# Fitting a minibinder to an outer membrane beta-barrel

The binder covers a run of largely nonpolar beta strands, along with a neighbouring loop, on an outer membrane protein beta-barrel domain-containing protein. It is a 63-residue minibinder that meets this surface with an N-terminal loop and two helices.

Target sequence: MKKIMTLVLALGMFASMSAQAGTGIGLSVGDPFWGVDFKHNGFRFNVSLDDNFGVGVNKTYAVQGTPLYLFLGGQYVDRNKHYVAVTPGIGAEFRVRPMGFYVDLTPAVYLDELDIELEARAGFRVYF

Starting binder: DYKPKIAKDSDFEVTEEEFNEMLARAAEIVGDKSGSKKTIFKIIAILPILAIEIAIEREKANQ

The two are predicted to dock like this:
Amino acid sequence: MKKIMTLVLALGMFASMSAQAGTGIGLSVGDPFWGVDFKHNGFRFNVSLDDNFGVGVNKTYAVQGTPLYLFLGGQYVDRNKHYVAVTPGIGAEFRVRPMGFYVDLTPAVYLDELDIELEARAGFRVYF
Amino acid sequence: DYKPKIAKDSDFEVTEEEFNEMLARAAEIVGDKSGSKKTIFKIIAILPILAIEIAIEREKANQ
């Protein structure tokens, strides 16, 4: 049993070494929707599994050596109000291979209402 | 500490030992051991904040 577990762990370590491209998929919760979280080369995508369909795309700018990052992007939520926003913000992420966990805040600037709503999101991804 | 470099992707890693301590501390902070969905998500949201504390602790160790 232990020899088999050791082999599985070694194979997983090789796969993790092969997956250096910084691509990950997972789940997120928060505002404006919960759903699928996908990140590729510093771009984060969010797709709603919530009641309202929606998407978000944000470019992240990480401060090396710290968990901190800034981000800027946009989002769309299929609803009557607050359906399109520009999303600047700040967050924190850490990794414990192959997983990553994050939380962030955005003062979402809604273009249809010309107002700002403070929104938070948290989630995790498995990087491969 | 004065020359931050901006990168495309996050690079801050914690050890498995640090992660286990973070989980224990997050559960203690939340204080609810029911295992409810809200409790689990609260614990997950606290973890990156605890990583900031680890970053500060590492900086202190370097003096």
């Amino acid at each position: 049993m232990k020899k088999i577990m050791t082999l599985v762990l070694a194979l997983g370590m090789f796969a993790s070494m092969s997956a250096q491209a910084g691509t990950g998929i997972g789940l997120s919760v928060g505002d404006p929707f919960w759903g699928v979280d996908f990140k590729h080369n510093g771009f984060r995508f969010n797709v709603s599994l919530d009641d309202n369909f929606g998407v978000g795309v944000n470019k992240t700018y990480a401060v090396q050596g710290t968990p901190l990052y800034l981000f800027l992007g946009g989002q769309y939520v299929d609803r009557n109000k607050h359906y399109v926003a520009v999303t600047p913000g700040i967050g924190a992420e850490f990794r414990v291979r192959p997983m990553g966990f994050y939380v962030d805040l955005t003062p979402a600037v809604y273009l249809d209402e010309l107002d700002i709503e403070l929104e938070a999101r948290a989630g995790f991804r498995v990087y491969f | 500490d004065y020359k931050p470099k901006i990168a495309k992707d996050s690079d801050f890693e914690v050890t498995e030992e640090e992660f286990n301590e973070m989980l224990a501390r997050a559960a203690e902070i939340v204080g609810d051991k029911s295992g409810s969905k809200k409790t689990i998500f609260k614990i997950i949201a606290i973890l990156p904040i605890l990583a900031i504390e680890i970053a500060i602790e590492r900086e202190k160790a370097n003096q």

All structures and effects on binding are computed rather than measured. Each trial alters the parent, meaning the best design so far.

## D11->E and L47->F

Binder D11 touches target Q64 and hydrogen-bonds to the G65 backbone, while L47, in the binder's second helix, rests against target F94 and F101. Is predicted binding better after these changes, or not?

It is far worse. E11 only grazes target Q64, F47 keeps F94 but not F101, and binder S10 loses its hydrogen bond to target E93. Either larger side chain may fit poorly despite its similar chemistry.

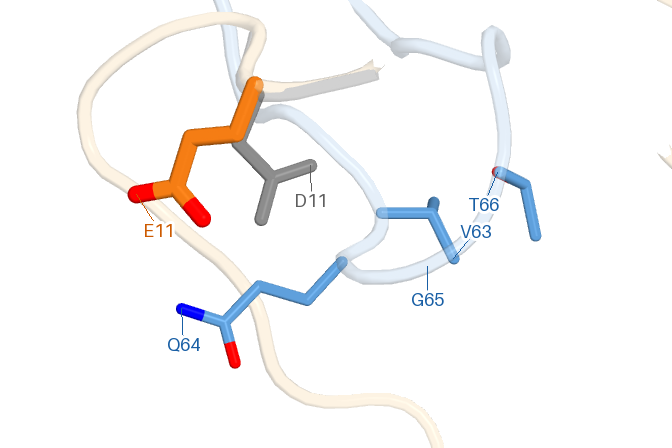
D11->E beside target Q64 and G65, with the old side chain gray, the new one orange and target residues blue. These views use one predicted model apiece and draw its polar contacts as dashes; the text counts only contacts that most of the models share.

## A7->M

In the binder's loop, A7 forms a backbone hydrogen bond with target A62 and touches Q64. Does methionine hurt or help predicted binding?

Neither. M7 keeps both contacts, while binder S10 now bonds to the backbone of target E93. The longer side chain appears to add little.

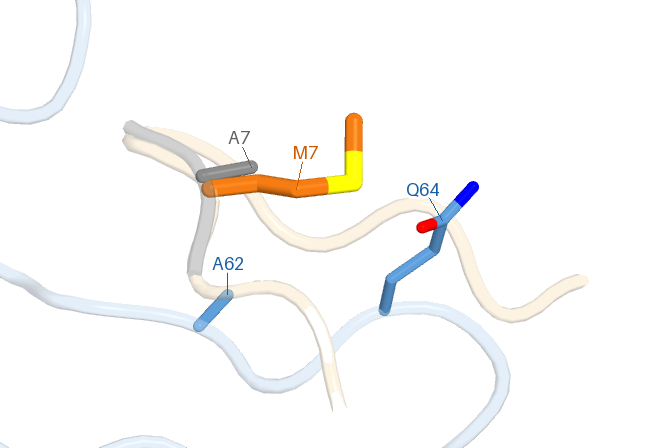
A7->M beside target A62 and Q64.

## A7->L

Leucine puts a branched side chain in place of the same alanine, next to target A62 and Q64. Does it improve complementarity?

No, modelled binding is about the same. Both contacts persist, though binder S10 loses its bond to target E93. Position 7 probably works mainly through its backbone.

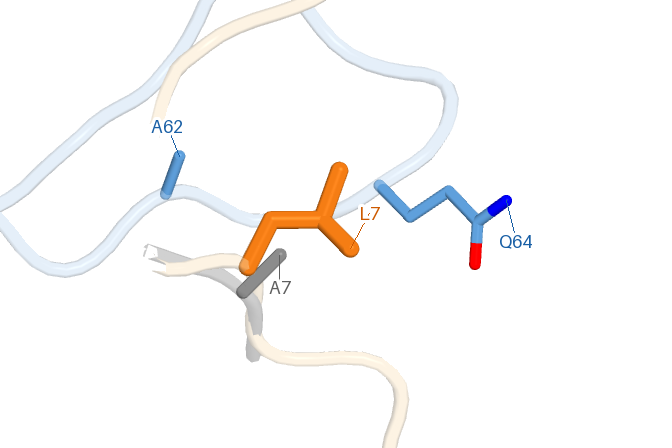
A7->L beside target A62 and Q64.

## D9->E and M22->V

Binder loop residue D9 brushes several target residues, including K39 and R95. M22, in the binder's first helix, lies against target F94. Would discarding this pair mean missing a better binder?

No, predicted binding declines sharply. E9 gains a salt bridge to target R95, but V22 has no lasting contact, and the loop loses contacts with target Q64 and G65. Valine may be too short to reach, or glutamate may pull on the loop.

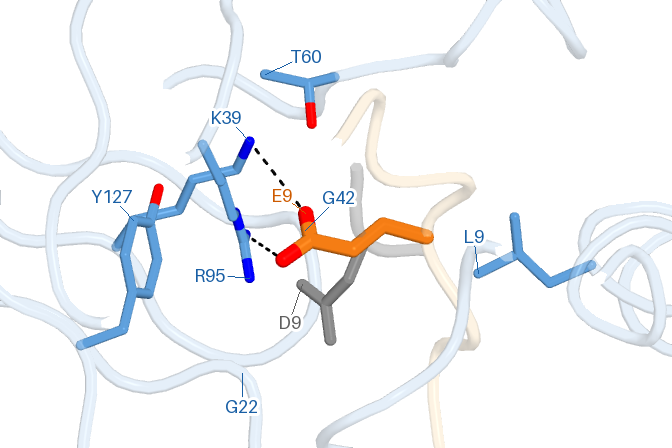
D9->E near target K39, G42 and R95, with the old binder overlaid on the new pose.

## V14->Q

Binder loop residue V14 sits against target F94 and shares a backbone hydrogen bond with R95. Is binding expected to be better with glutamine?

No, it is expected to be much worse, and the binder cannot be placed reliably. A polar amide plausibly suits the ring of target F94 less well than a compact hydrocarbon does.

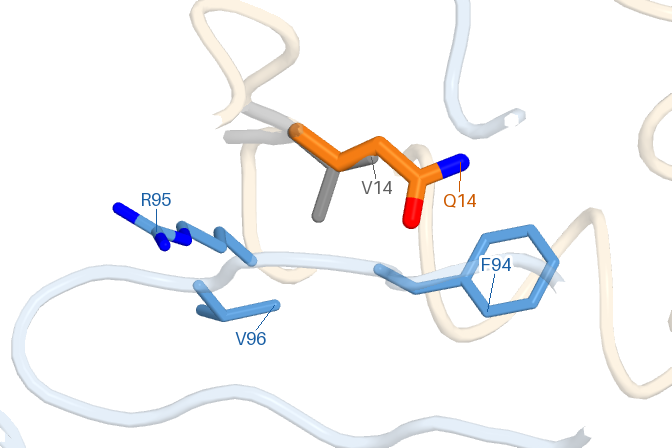
V14->Q with target F94, R95 and V96.

## S10->Y and F19->I

Binder loop residue S10 hydrogen-bonds to target E93, and F19, in the first helix, nestles among target F94, V96 and F101. Do these changes hurt or help?

They hurt predicted binding badly, leaving no trustworthy pose from which to read contacts. Tyrosine could crowd the loop, or isoleucine could cover too little of the nonpolar patch.

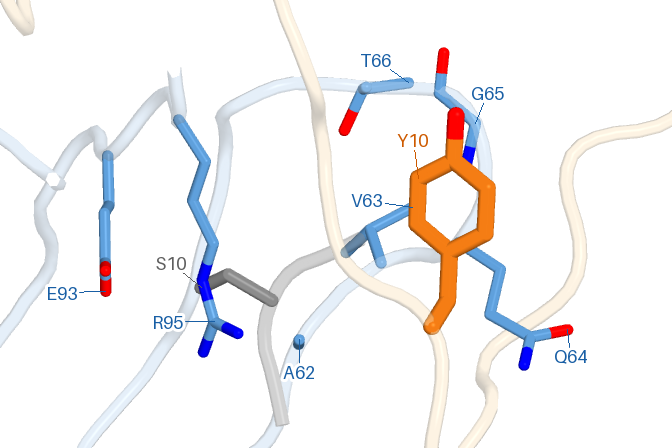
S10->Y near target Q64, E93 and R95, with the variant overlaid on the earlier pose.

## F12->R

Binder loop residue F12 lies across target G65, T66 and P67, and its backbone bonds to that of target R95. Does arginine improve the fit?

No, computed binding worsens greatly, and the binder's placement becomes uncertain. A flexible, charged side chain is probably a poor substitute for a flat ring on this uncharged loop.

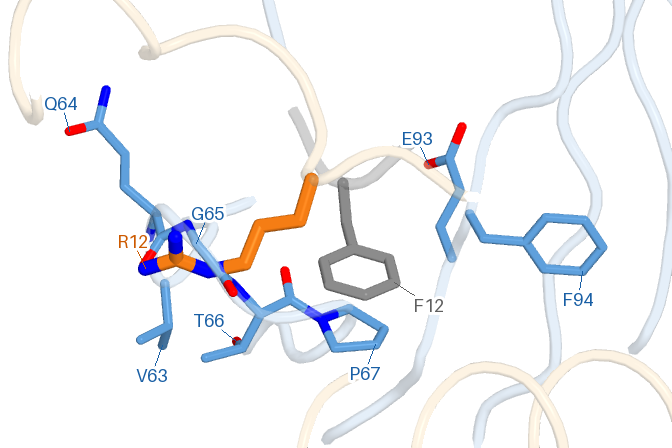
F12->R near target G65, T66 and P67, with the variant overlaid on the earlier pose.

## F12->E

Glutamate puts a negative charge where the binder's ring covers target G65, T66 and P67. Would passing over it mean missing a better binder?

No, predicted binding falls steeply. The binder adopts a different pose, with E12 against target Y61 and backbone-bonded to A62. Since both charges fare badly, losing the nonpolar ring seems to matter more than the sign of the charge.

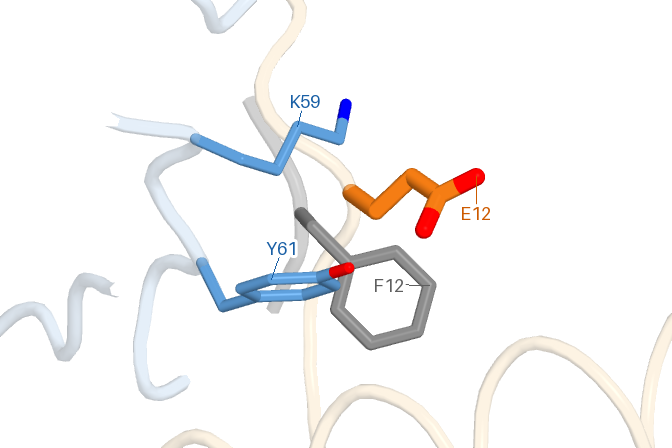
F12->E near target K59 and Y61, with the old binder overlaid on the new pose.

## I6->Y and F12->L

In the binder's loop, I6 contacts target Y61 and V63, while F12 covers target G65 through P67. Is modelled binding better with tyrosine and leucine?

It is far worse. L12 touches target P67 and F94 and keeps its backbone bond, but Y6 finds no stable partner. Binder K5 and A7 lose their backbone bonds to target Q64 and A62, suggesting that one or both changes loosen this end of the loop.

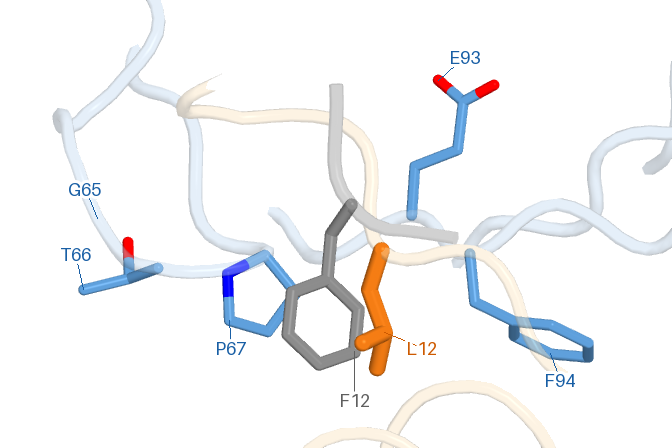
F12->L with target G65, T66, P67 and F94.

## A55->W

A55, in the binder's second helix, touches only target P67. Does tryptophan hurt or help predicted binding?

It helps, and this design becomes the parent. W55 spans target T66, P67 and L68, so its broad ring probably covers surface that alanine leaves exposed. Binder K8 and I44 gain contacts with target N41 and A122 respectively, while binder F12 and A51 lose theirs with G65 and P67.

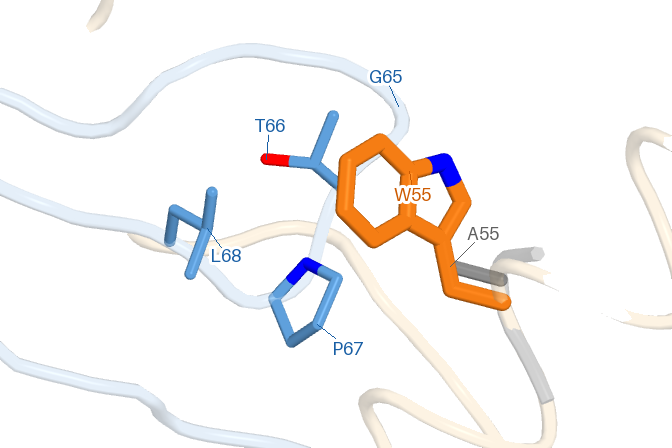
A55->W with target T66, P67 and L68.

## I49->K

Binder I49, also in the second helix, only skims target V103. Does lysine improve complementarity?

No, predicted binding worsens. K49 makes no consistent contact, and binder I44 and A45 lose touch with target A122 and V103. A charge at the edge of this nonpolar surface may disturb how the helix sits.

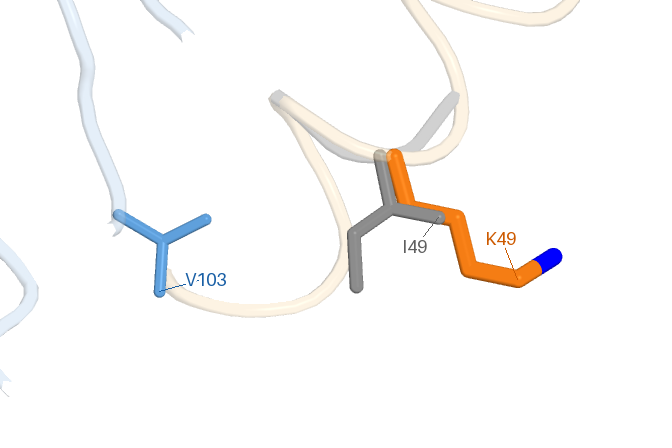
I49->K beside target V103.

## F19->D

Aspartate replaces the first-helix ring that meets target F94, V96 and F101. Would leaving it out mean missing a better binder?

No, computed binding declines. D19 retains only V96, and binder I44 loses contact with target G123. A short, charged side chain is probably ill suited to lying beside two aromatic rings.

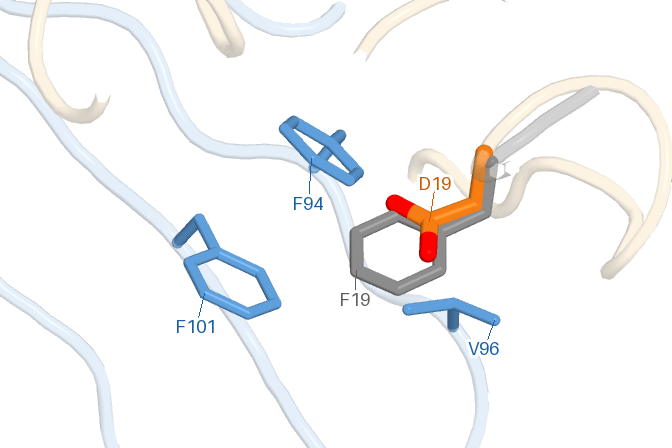
F19->D with target F94, V96 and F101.

## F12->N

In the current parent, binder F12 covers target T66 and P67 and is backbone-bonded to R95. Is predicted binding better with neutral, polar asparagine?

It is much worse. N12 keeps P67 and R95 and adds a hydrogen bond to the target's E93 backbone, but the pose shifts and binder K5 and I6 lose contacts. The extra bond apparently cannot make up for the ring.

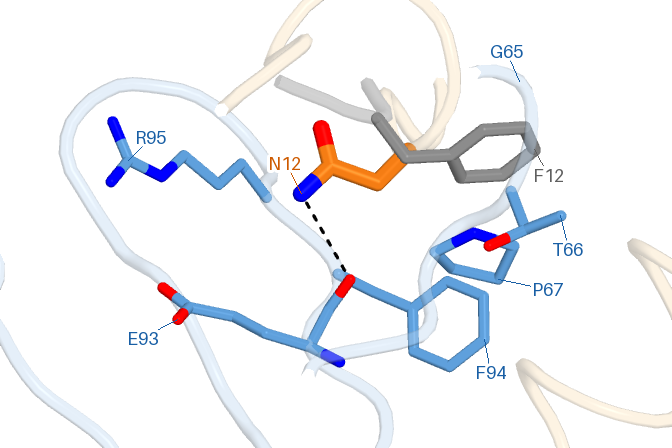
F12->N with target P67, E93 and R95.

## F12->Y and L47->W

Binder F12 rests on target T66 and P67, and binder L47 on target F94 and F101. Do larger, aromatic replacements hurt or help?

They hurt modelled binding severely. Y12 adds target G65 and F94, and W47 adds V96, yet binder F19 and M22 both lose F94, and binder F41 loses A122. The added bulk may displace neighbours that already fit.

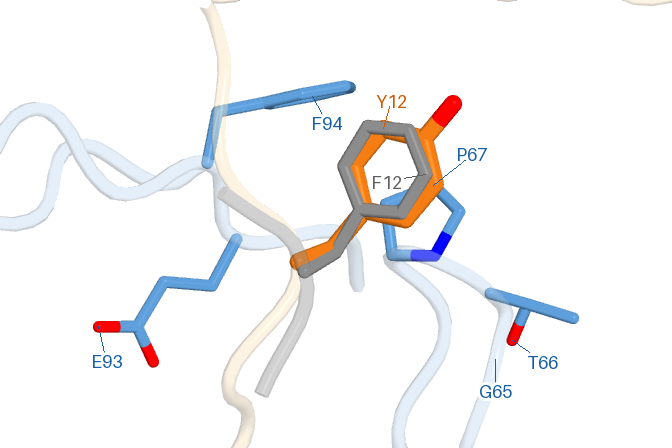
F12->Y with target G65, T66, P67 and F94.

## K5->Q and L47->Y

Binder loop residue K5 is backbone-bonded to target Q64, while L47 meets target F94 and F101. Do glutamine and tyrosine improve the fit?

No, binding is predicted to weaken. Both positions keep their partners, and Q5 also leans on Q64. Binder I44 gains target V29, while I52 loses P67. These contacts do not clearly explain the decline.

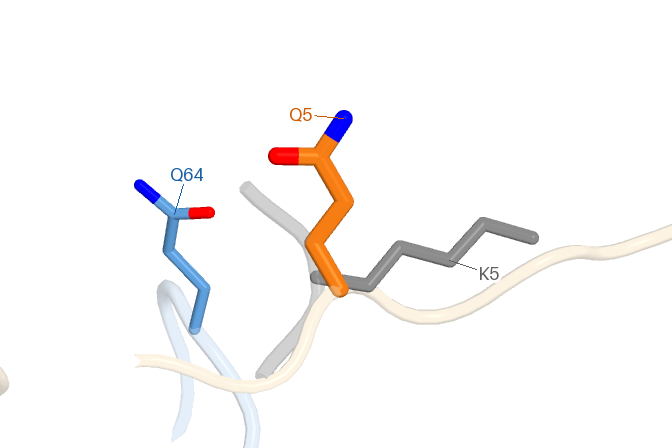
K5->Q beside target Q64.

## I6->L and F12->I

Binder I6 touches target Y61 and V63, and F12 touches target T66 and P67. Both replacements are nonpolar. Would skipping them mean missing a better binder?

No, predicted binding drops. In a shifted pose, I12 meets target P67 and F94, while L6 merely brushes N41. Binder W55 gains a bond to the target's G65 backbone, but binder K5 and A7 lose their backbone bonds. Shape, as well as hydrophobicity, seems to matter at one or both sites.

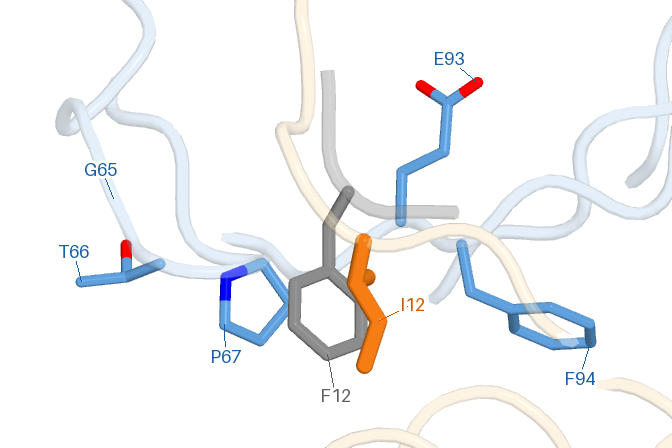
F12->I with target T66, P67 and F94.

## A7->S and P48->V

Binder A7 contacts target A62 and Q64. P48, within the second helix, faces target A92, F94, F101, Y102 and V103. Is predicted binding better after these changes, or not?

Better, yes, and both pass into the new parent. S7 keeps alanine's contacts, and V48 keeps all of proline's except F101, which binder I44 picks up. Binder K37 reaches target V29 and W34, though binder A45 and I52 lose some contacts. Replacing proline restores a backbone NH and may let the helix settle differently, but neither change is tested alone.

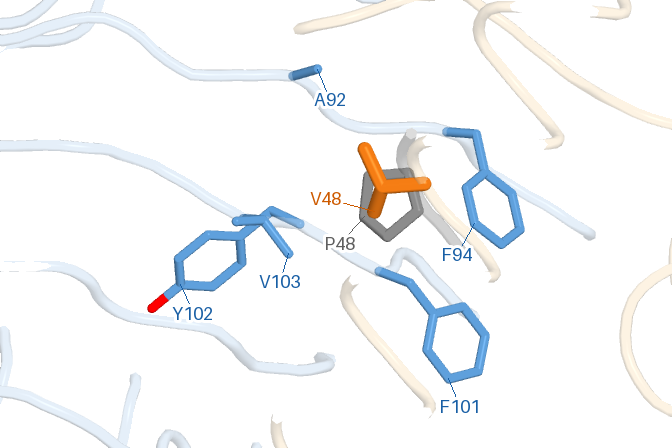
P48->V with target A92, F94, F101, Y102 and V103.

## F12->M and I44->E

Binder F12 covers target T66 and P67, while I44, in the second helix, lies against target F101, A122 and G123. Does this pair hurt or help?

It greatly hurts computed binding. M12 trades T66 for target F94, and E44 loses F101 while bonding to the G123 backbone. Binder S10 and W55 also gain hydrogen bonds, but I6 leaves target Y61 and V63. Lost nonpolar contact may outweigh the new bonds.

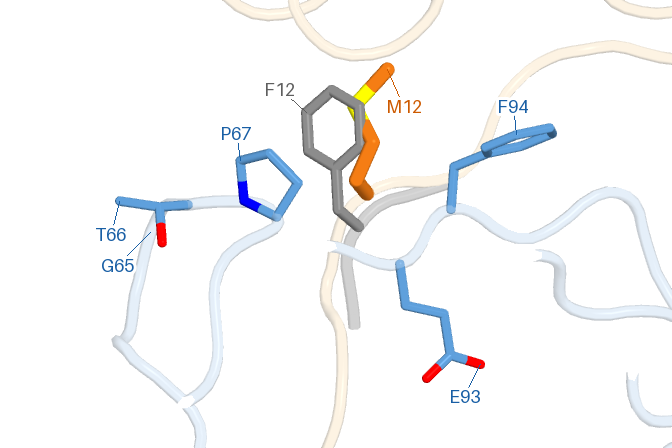
F12->M with target T66, P67 and F94.

## S7->I

Binder S7 is backbone-bonded to target A62 and touches Q64. Does isoleucine improve complementarity?

No, predicted binding is essentially unchanged, so the parent stays. I7 keeps both contacts and also rests against A62. Binder D9 gains a bond to the target's G42 backbone, while S10 loses its bond to E93. Again, the side chain at position 7 seems to matter little.

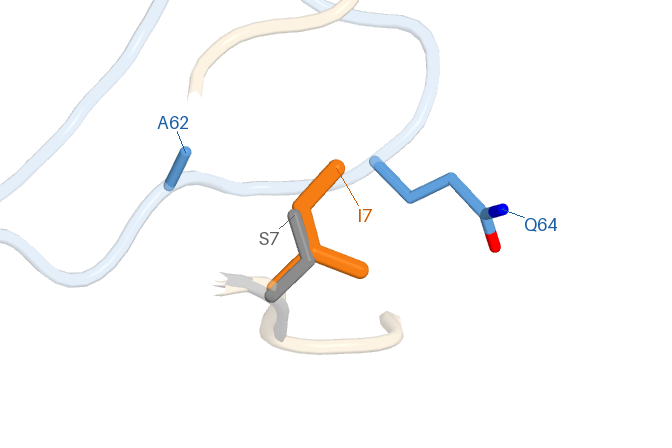
S7->I beside target A62 and Q64.

## What this target wants from a binder

The best design carries A7->S, P48->V and A55->W. It is predicted to bind far better than the starting binder, with a confidently modelled interface.

Final binder: DYKPKISKDSDFEVTEEEFNEMLARAAEIVGDKSGSKKTIFKIIAILVILAIEIWIEREKANQ

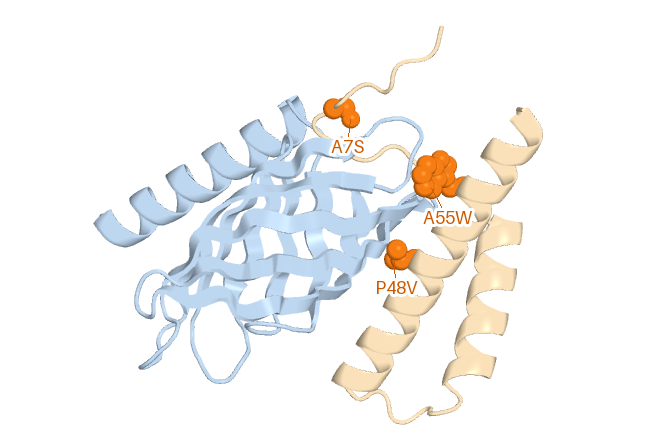
The final complex, with the target pale blue, the binder pale orange and side chains that differ from the start as orange spheres.

The predictions favor a loop held by backbone hydrogen bonds from binder positions 5 and 7 to target Q64 and A62, and from 12 and 14 to target R95. Position 7 accepts varied side chains, whereas binder F12 and V14 fare far better than polar replacements. Binder I6 also looks worth keeping, although it changes only alongside F12.

On the helices, the predictions favor nonpolar side chains around target F94 and F101, supplied by binder F19, M22, I44, L47 and V48, though only F19 is varied alone. They also favor tryptophan at 55, over target T66, P67 and L68.

They disfavor the charges tried at binder positions 12, 19 and 49. Paired changes cast similar, less certain doubt on charge at 44 and aromatic bulk at 47. An added hydrogen bond or salt bridge brings no predicted gain here when the surrounding nonpolar contacts are lost.